The target is a DUF2790 domain-containing protein from Oceanospirillaceae.

Target sequence: MSRLSYVLKYLTVIGILGFYGIAASAECRDFDAIAAANAKAASYFKDGEVFHPAVVQKVHNTSGRKEIASYIKTGEKRYSIFTLVDAECKVKFRKRTRQGD

Starting nanobody, numbered sequentially along the chain: QVQLQESGGGLVQAGGSLRLSCTTSGFFSPYYTFSWFRQAPGEEREFVGAIKPLSGKTDYADSVEGRFTISRDNAKNTFYLQMNSLKTEDTAVYYCARRQPYSVDIRDPEKYDVWGQGTQVTVSS

All structures and changes in binding described here are computational predictions, not laboratory measurements.

## Mutant 1: position 54

With glutamine in place of Leu54 in CDR2, the nanobody ranks lower than the starting design. Leucine rests against Ala39 and Ser43 on a target helix, whereas the mutant cannot be placed reliably on the target. A polar amide probably suits this small patch less well than a hydrocarbon side chain.

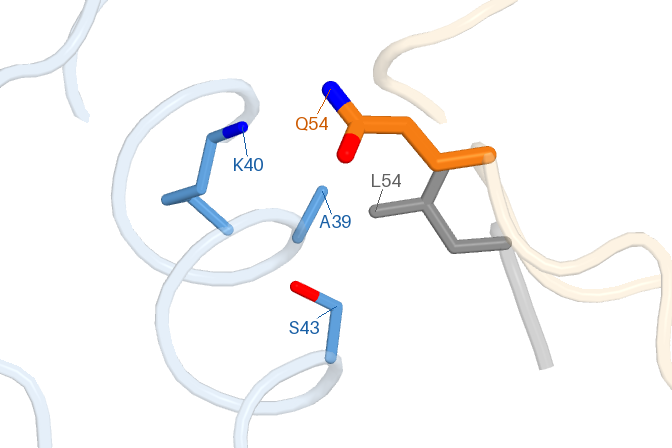
Glutamine (new, orange) in place of Leu54 (old, gray), beside target Ala39, Lys40 and Ser43 (blue). Each close-up shows one of several predicted models, with close polar atoms joined by dashes; the discussion ignores those that don't recur across predictions.

## Mutant 2: position 101

Serine in place of Pro101 in CDR3 is expected to hurt. The proline ring lies against target Phe31, Ile34 and Ala35, and without it the binding arrangement is uncertain. Serine plausibly gives up both nonpolar contact and loop rigidity, so proline stays.

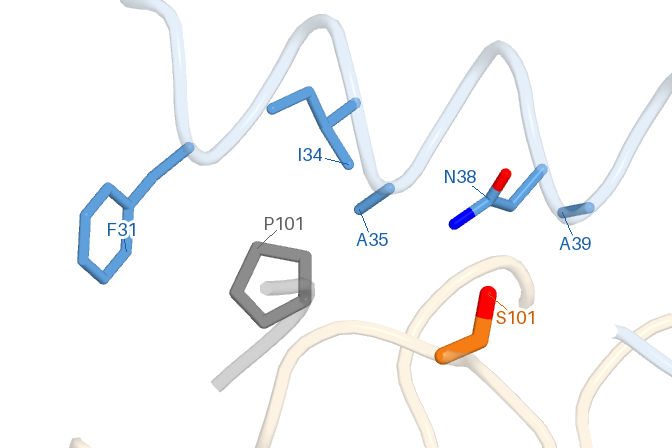
Serine in place of Pro101, overlaid on the earlier design's pose near target Phe31, Ile34 and Ala35.

## Mutant 3: position 28

Proline in place of Phe28 in CDR1 makes the modelled interaction much stronger. Phenylalanine touches target Asp32 and Cys89, while proline reaches only Asp32. Binder Tyr31 gains a hydrogen bond to the target's Cys89 backbone, and binder Val104 loses contact with target His52. The smaller, stiffer residue may help CDR1 settle against the target. This mutation is carried forward.

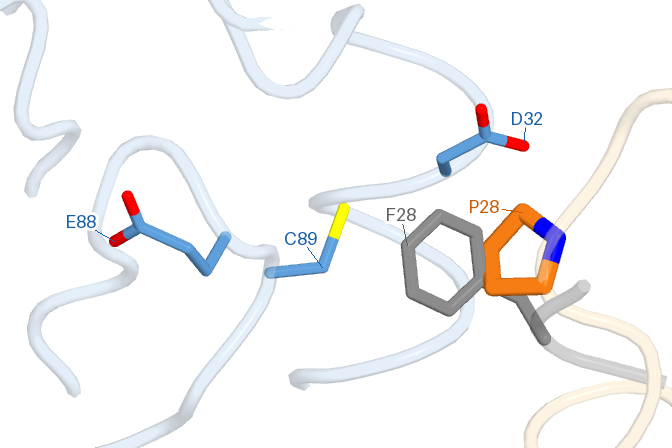
Proline in place of Phe28, with target Asp32, Glu88 and Cys89.

## Mutant 4: positions 32 and 102

Serine in place of Tyr32, together with methionine in place of Tyr102, ranks far lower than the best design so far. Binder Tyr32 had hydrogen-bonded to target Asp32 and touched Ala35, while binder Tyr102 had met target Pro53. The mutant yields no dependable complex. At least one tyrosine probably matters, and both are retained.

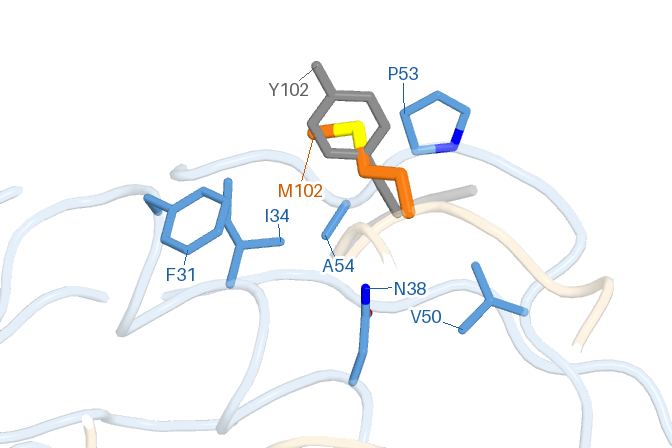
Methionine in place of Tyr102, near target Phe31, Ile34 and Pro53.

## Mutant 5: position 104

Isoleucine in place of Val104 in CDR3 leaves the ranking about the same. Valine contacts Val50 and Phe51 in a target loop, and the longer isoleucine also reaches His52. Binder Leu54 meanwhile loses contact with target Lys40, perhaps offsetting the gain. Valine is kept.

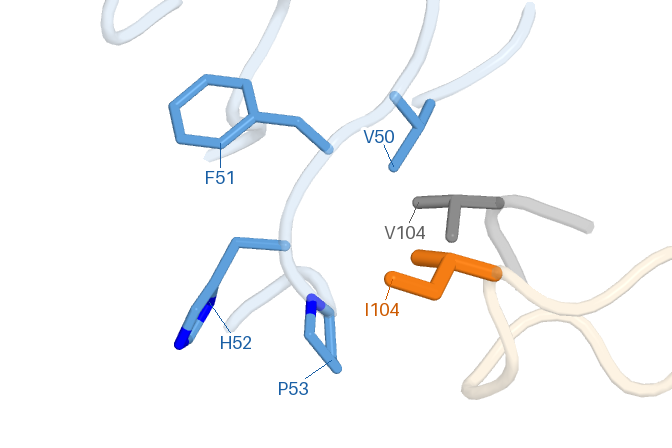
Isoleucine in place of Val104, beside target Val50, Phe51 and His52.

## Mutant 6: position 31

The modelled interaction gets weaker with phenylalanine in place of Tyr31 in CDR1. The ring still meets target Ala35, Ala36 and Cys89, but has no hydroxyl to bond to the Cys89 backbone. Its contact with target Ala39 also disappears, as does that between binder Leu54 and target Lys40. No single loss can be blamed, and tyrosine stays.

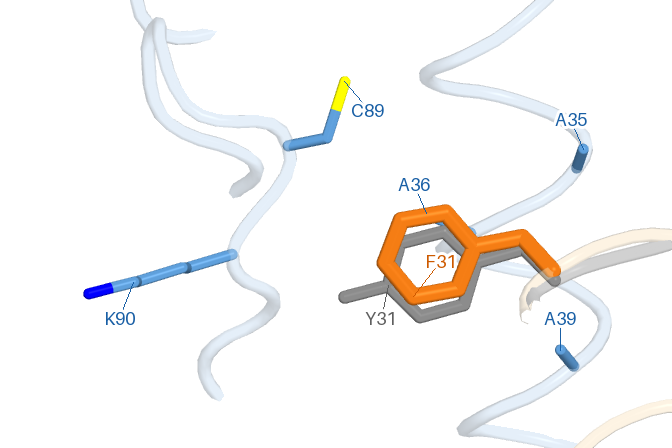
Phenylalanine in place of Tyr31, with target Ala35, Ala36, Ala39 and Cys89.

## Mutant 7: positions 31 and 53

Tryptophan in place of Tyr31 and isoleucine in place of binder Pro53 are together expected to hurt greatly. Both original residues touch target Ala39, and the tyrosine also bonds to the target's Cys89 backbone. The mutant has no trustworthy placement. Bulkier side chains may fit poorly against the helix, but their effects cannot be separated. Neither is kept.

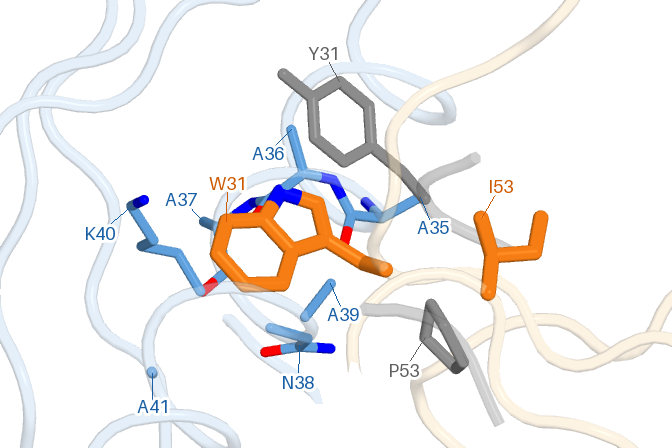
Tryptophan and isoleucine in place of binder Tyr31 and Pro53, overlaid on the earlier design's pose near target Ala35, Ala36 and Ala39.

## Mutant 8: position 100

With asparagine in place of Gln100 in CDR3, the design ranks higher. Glutamine has no consistent partner on the target, whereas asparagine lies against target Phe31. Binder Val104 also regains contact with target His52. Being one methylene shorter, asparagine may fit more readily beside the aromatic ring. The mutation joins Pro28 in the best design so far.

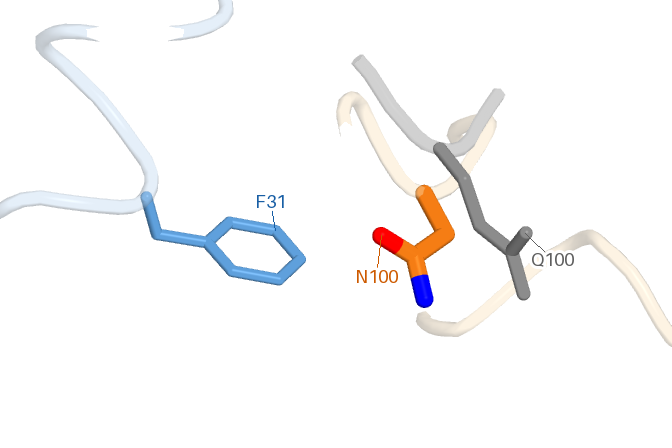
Asparagine in place of Gln100, beside target Phe31.

## Mutant 9: positions 29 and 99

Phenylalanine in place of both Ser29 in CDR1 and Arg99 in CDR3 is expected to help. Neither position holds a steady contact with the target, before or after. Elsewhere, the packing of binder Tyr31 shifts from target Ala39 toward Cys89. These contacts do not explain the gain, though an effect on loop shape is possible. Both mutations are carried forward, with their separate contributions unknown.

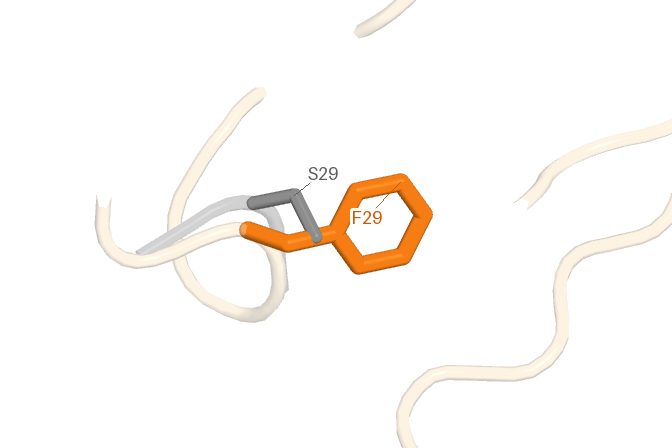
Phenylalanine in place of Ser29, with no target residue near enough to draw.

## Mutant 10: positions 27 and 57

Combining asparagine in place of Phe27 with histidine in place of Lys57 weakens the modelled interaction. Binder Lys57 forms a salt bridge with target Asp47, which the shorter, mostly neutral histidine only grazes. Position 27 loses a marginal contact with target Asp32. Binder Lys52 gains a hydrogen bond to the target's Gly48 backbone, while binder Tyr31 loses packing against target Cys89. The missing charge pair is a plausible but unproven cause. Both mutations are dropped.

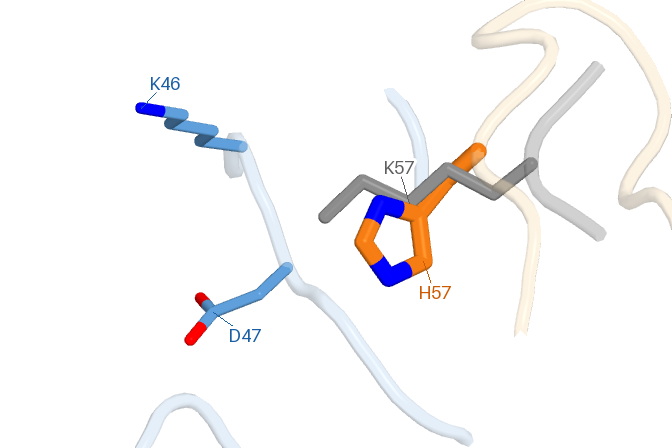
Histidine in place of Lys57, near target Lys46 and Asp47.

## Mutant 11: positions 27 and 31

A mutant with proline in place of Phe27 and tryptophan in place of Tyr31 ranks lower. Proline loses the light touch on target Asp32, and tryptophan adds contact with target Ala39 but lacks the bond to Cys89. Binder Phe29 takes over from Pro28 against target Asp32, and the backbone of binder Pro101 loses a hydrogen bond to target Asn38. The pair seems to unsettle both CDR1 and CDR3, and is not retained.

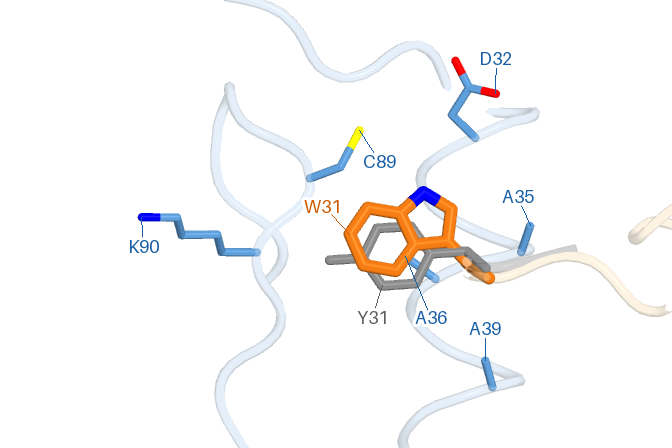
Tryptophan in place of Tyr31, with target Ala35, Ala36, Ala39 and Cys89.

## Mutant 12: position 111

Serine in place of Lys111 in CDR3 is expected to make little difference. Neither residue engages the target consistently, which probably explains why the charge is dispensable. The best design so far keeps lysine.

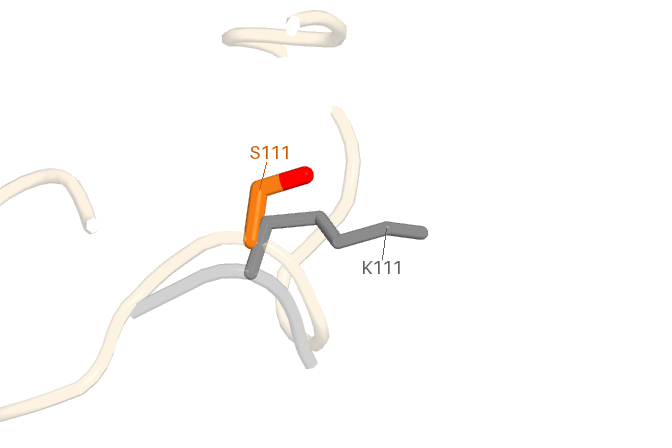
Serine in place of Lys111, with no target residue close enough to show.

## Mutant 13: positions 32 and 54

With tryptophan in place of Tyr32 and isoleucine in place of Leu54, the modelled interaction gets much weaker. Tryptophan touches target Phe31, Asp32 and Ala35 but loses tyrosine's hydrogen bond to Asp32. Isoleucine retains target Ala39 and Ser43 but misses Lys40. Binder Arg98, Asn100 and Asp113 all lose contact with target Phe31. The larger ring may disturb that cluster, although either mutation could contribute. Both are discarded.

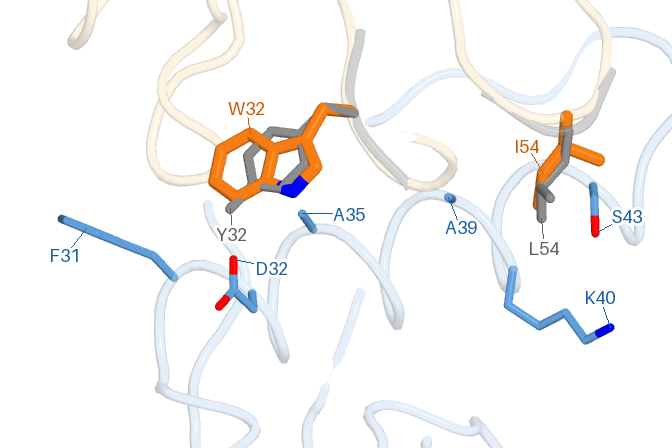
Tryptophan and isoleucine in place of Tyr32 and Leu54, with target Phe31, Asp32, Ala39 and Lys40.

## Mutant 14: positions 52 and 53

Threonine in place of Lys52 and leucine in place of Pro53, both in CDR2, give a design that ranks far lower. Threonine loses lysine's faint contacts with target Gly48 and Glu49, while leucine still meets target Ala39. Such small differences do not account for the drop, so the original pair may help shape the loop. That pair stays.

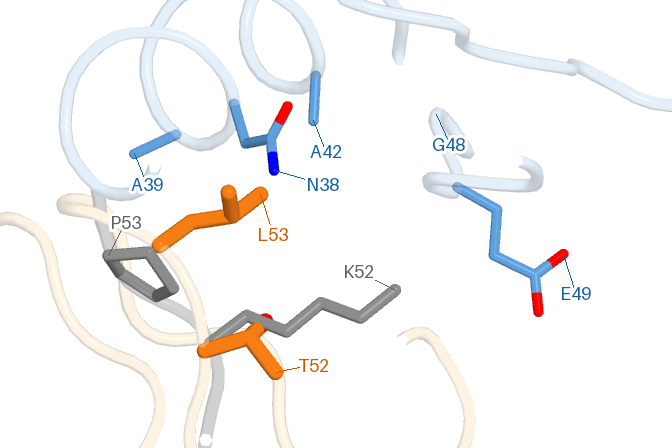
Threonine and leucine in place of binder Lys52 and Pro53, near target Ala39, Gly48 and Glu49.

## Mutant 15: position 113

The ranking hardly moves with serine in place of Asp113 in CDR3. Both side chains lie against target Phe31, suggesting that this contact needs no negative charge. Aspartate is retained.

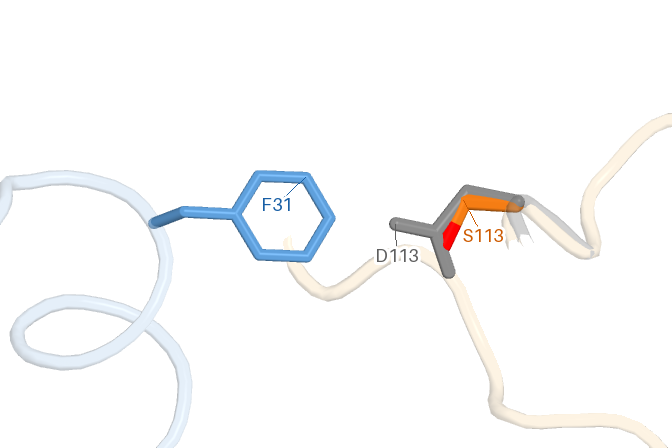
Serine in place of Asp113, beside target Phe31.

## Mutant 16: position 31

Phenylalanine in place of Tyr31, now in a design carrying Phe29, Phe99 and Asn100, leaves the modelled interaction about as strong. The ring keeps target Ala35, Ala36 and Cys89, losing only the hydrogen bond to the Cys89 backbone. In mutant 6, the same mutation cost other contacts too and ranked lower, so the hydroxyl's value appears to depend on its surroundings. Tyrosine is kept.

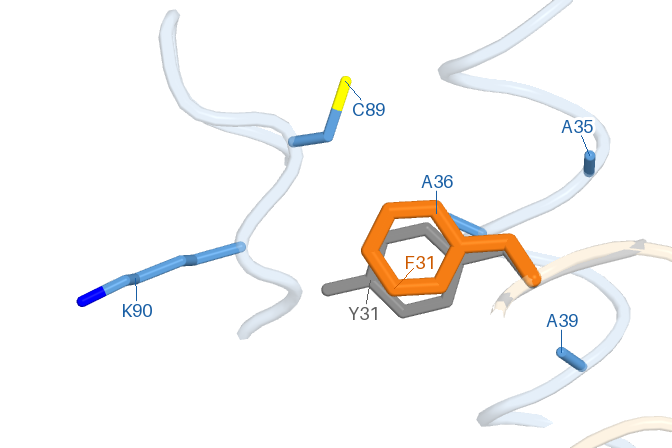
Phenylalanine in place of Tyr31, near target Ala35, Ala36 and Cys89.

## The resulting design

The best design overall ranks far higher than the start. It has proline in place of Phe28, phenylalanine in place of both Ser29 and Arg99, and asparagine in place of Gln100.

Final sequence: QVQLQESGGGLVQAGGSLRLSCTTSGFPFPYYTFSWFRQAPGEEREFVGAIKPLSGKTDYADSVEGRFTISRDNAKNTFYLQMNSLKTEDTAVYYCARFNPYSVDIRDPEKYDVWGQGTQVTVSS

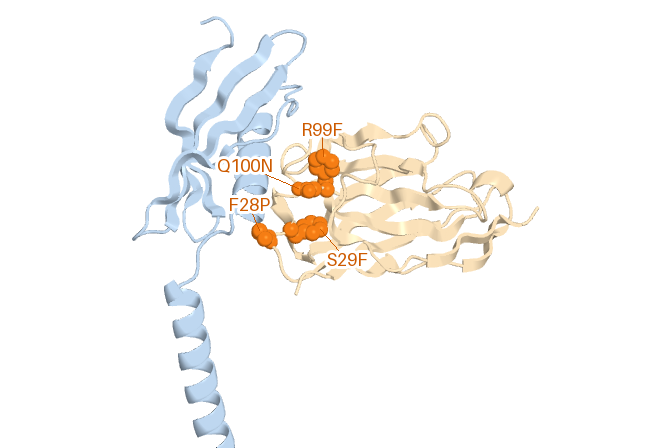
The final complex, with the target pale blue, the binder pale orange and side chains that differ from the start as orange spheres.

The predictions favor a binder that fits closely along the target's alanine-rich helix and surrounds target Phe31, here with binder Tyr32, Arg98, Asn100, Pro101, Tyr102 and Asp113. In CDR3, they prefer the shorter amide at 100 and proline at 101. In CDR1, they favor proline at 28, tyrosine at 31 (or phenylalanine in some backgrounds) and a tyrosine at 32 that bonds to target Asp32. Phenylalanines at binder positions 29 and 99 are favored as a pair.

In CDR2, the preferred designs keep Pro53 and Leu54 against target Ala39, and a positive Lys57 opposite target Asp47. Binder position 104 accepts valine or isoleucine, and 111 and 113 tolerate serine. The predictions argue against polar replacements at binder positions 54 and 101. Less certainly, because the evidence comes from paired mutations, they also disfavor tryptophan at 31 or 32 and larger aliphatic residues in place of binder Pro53.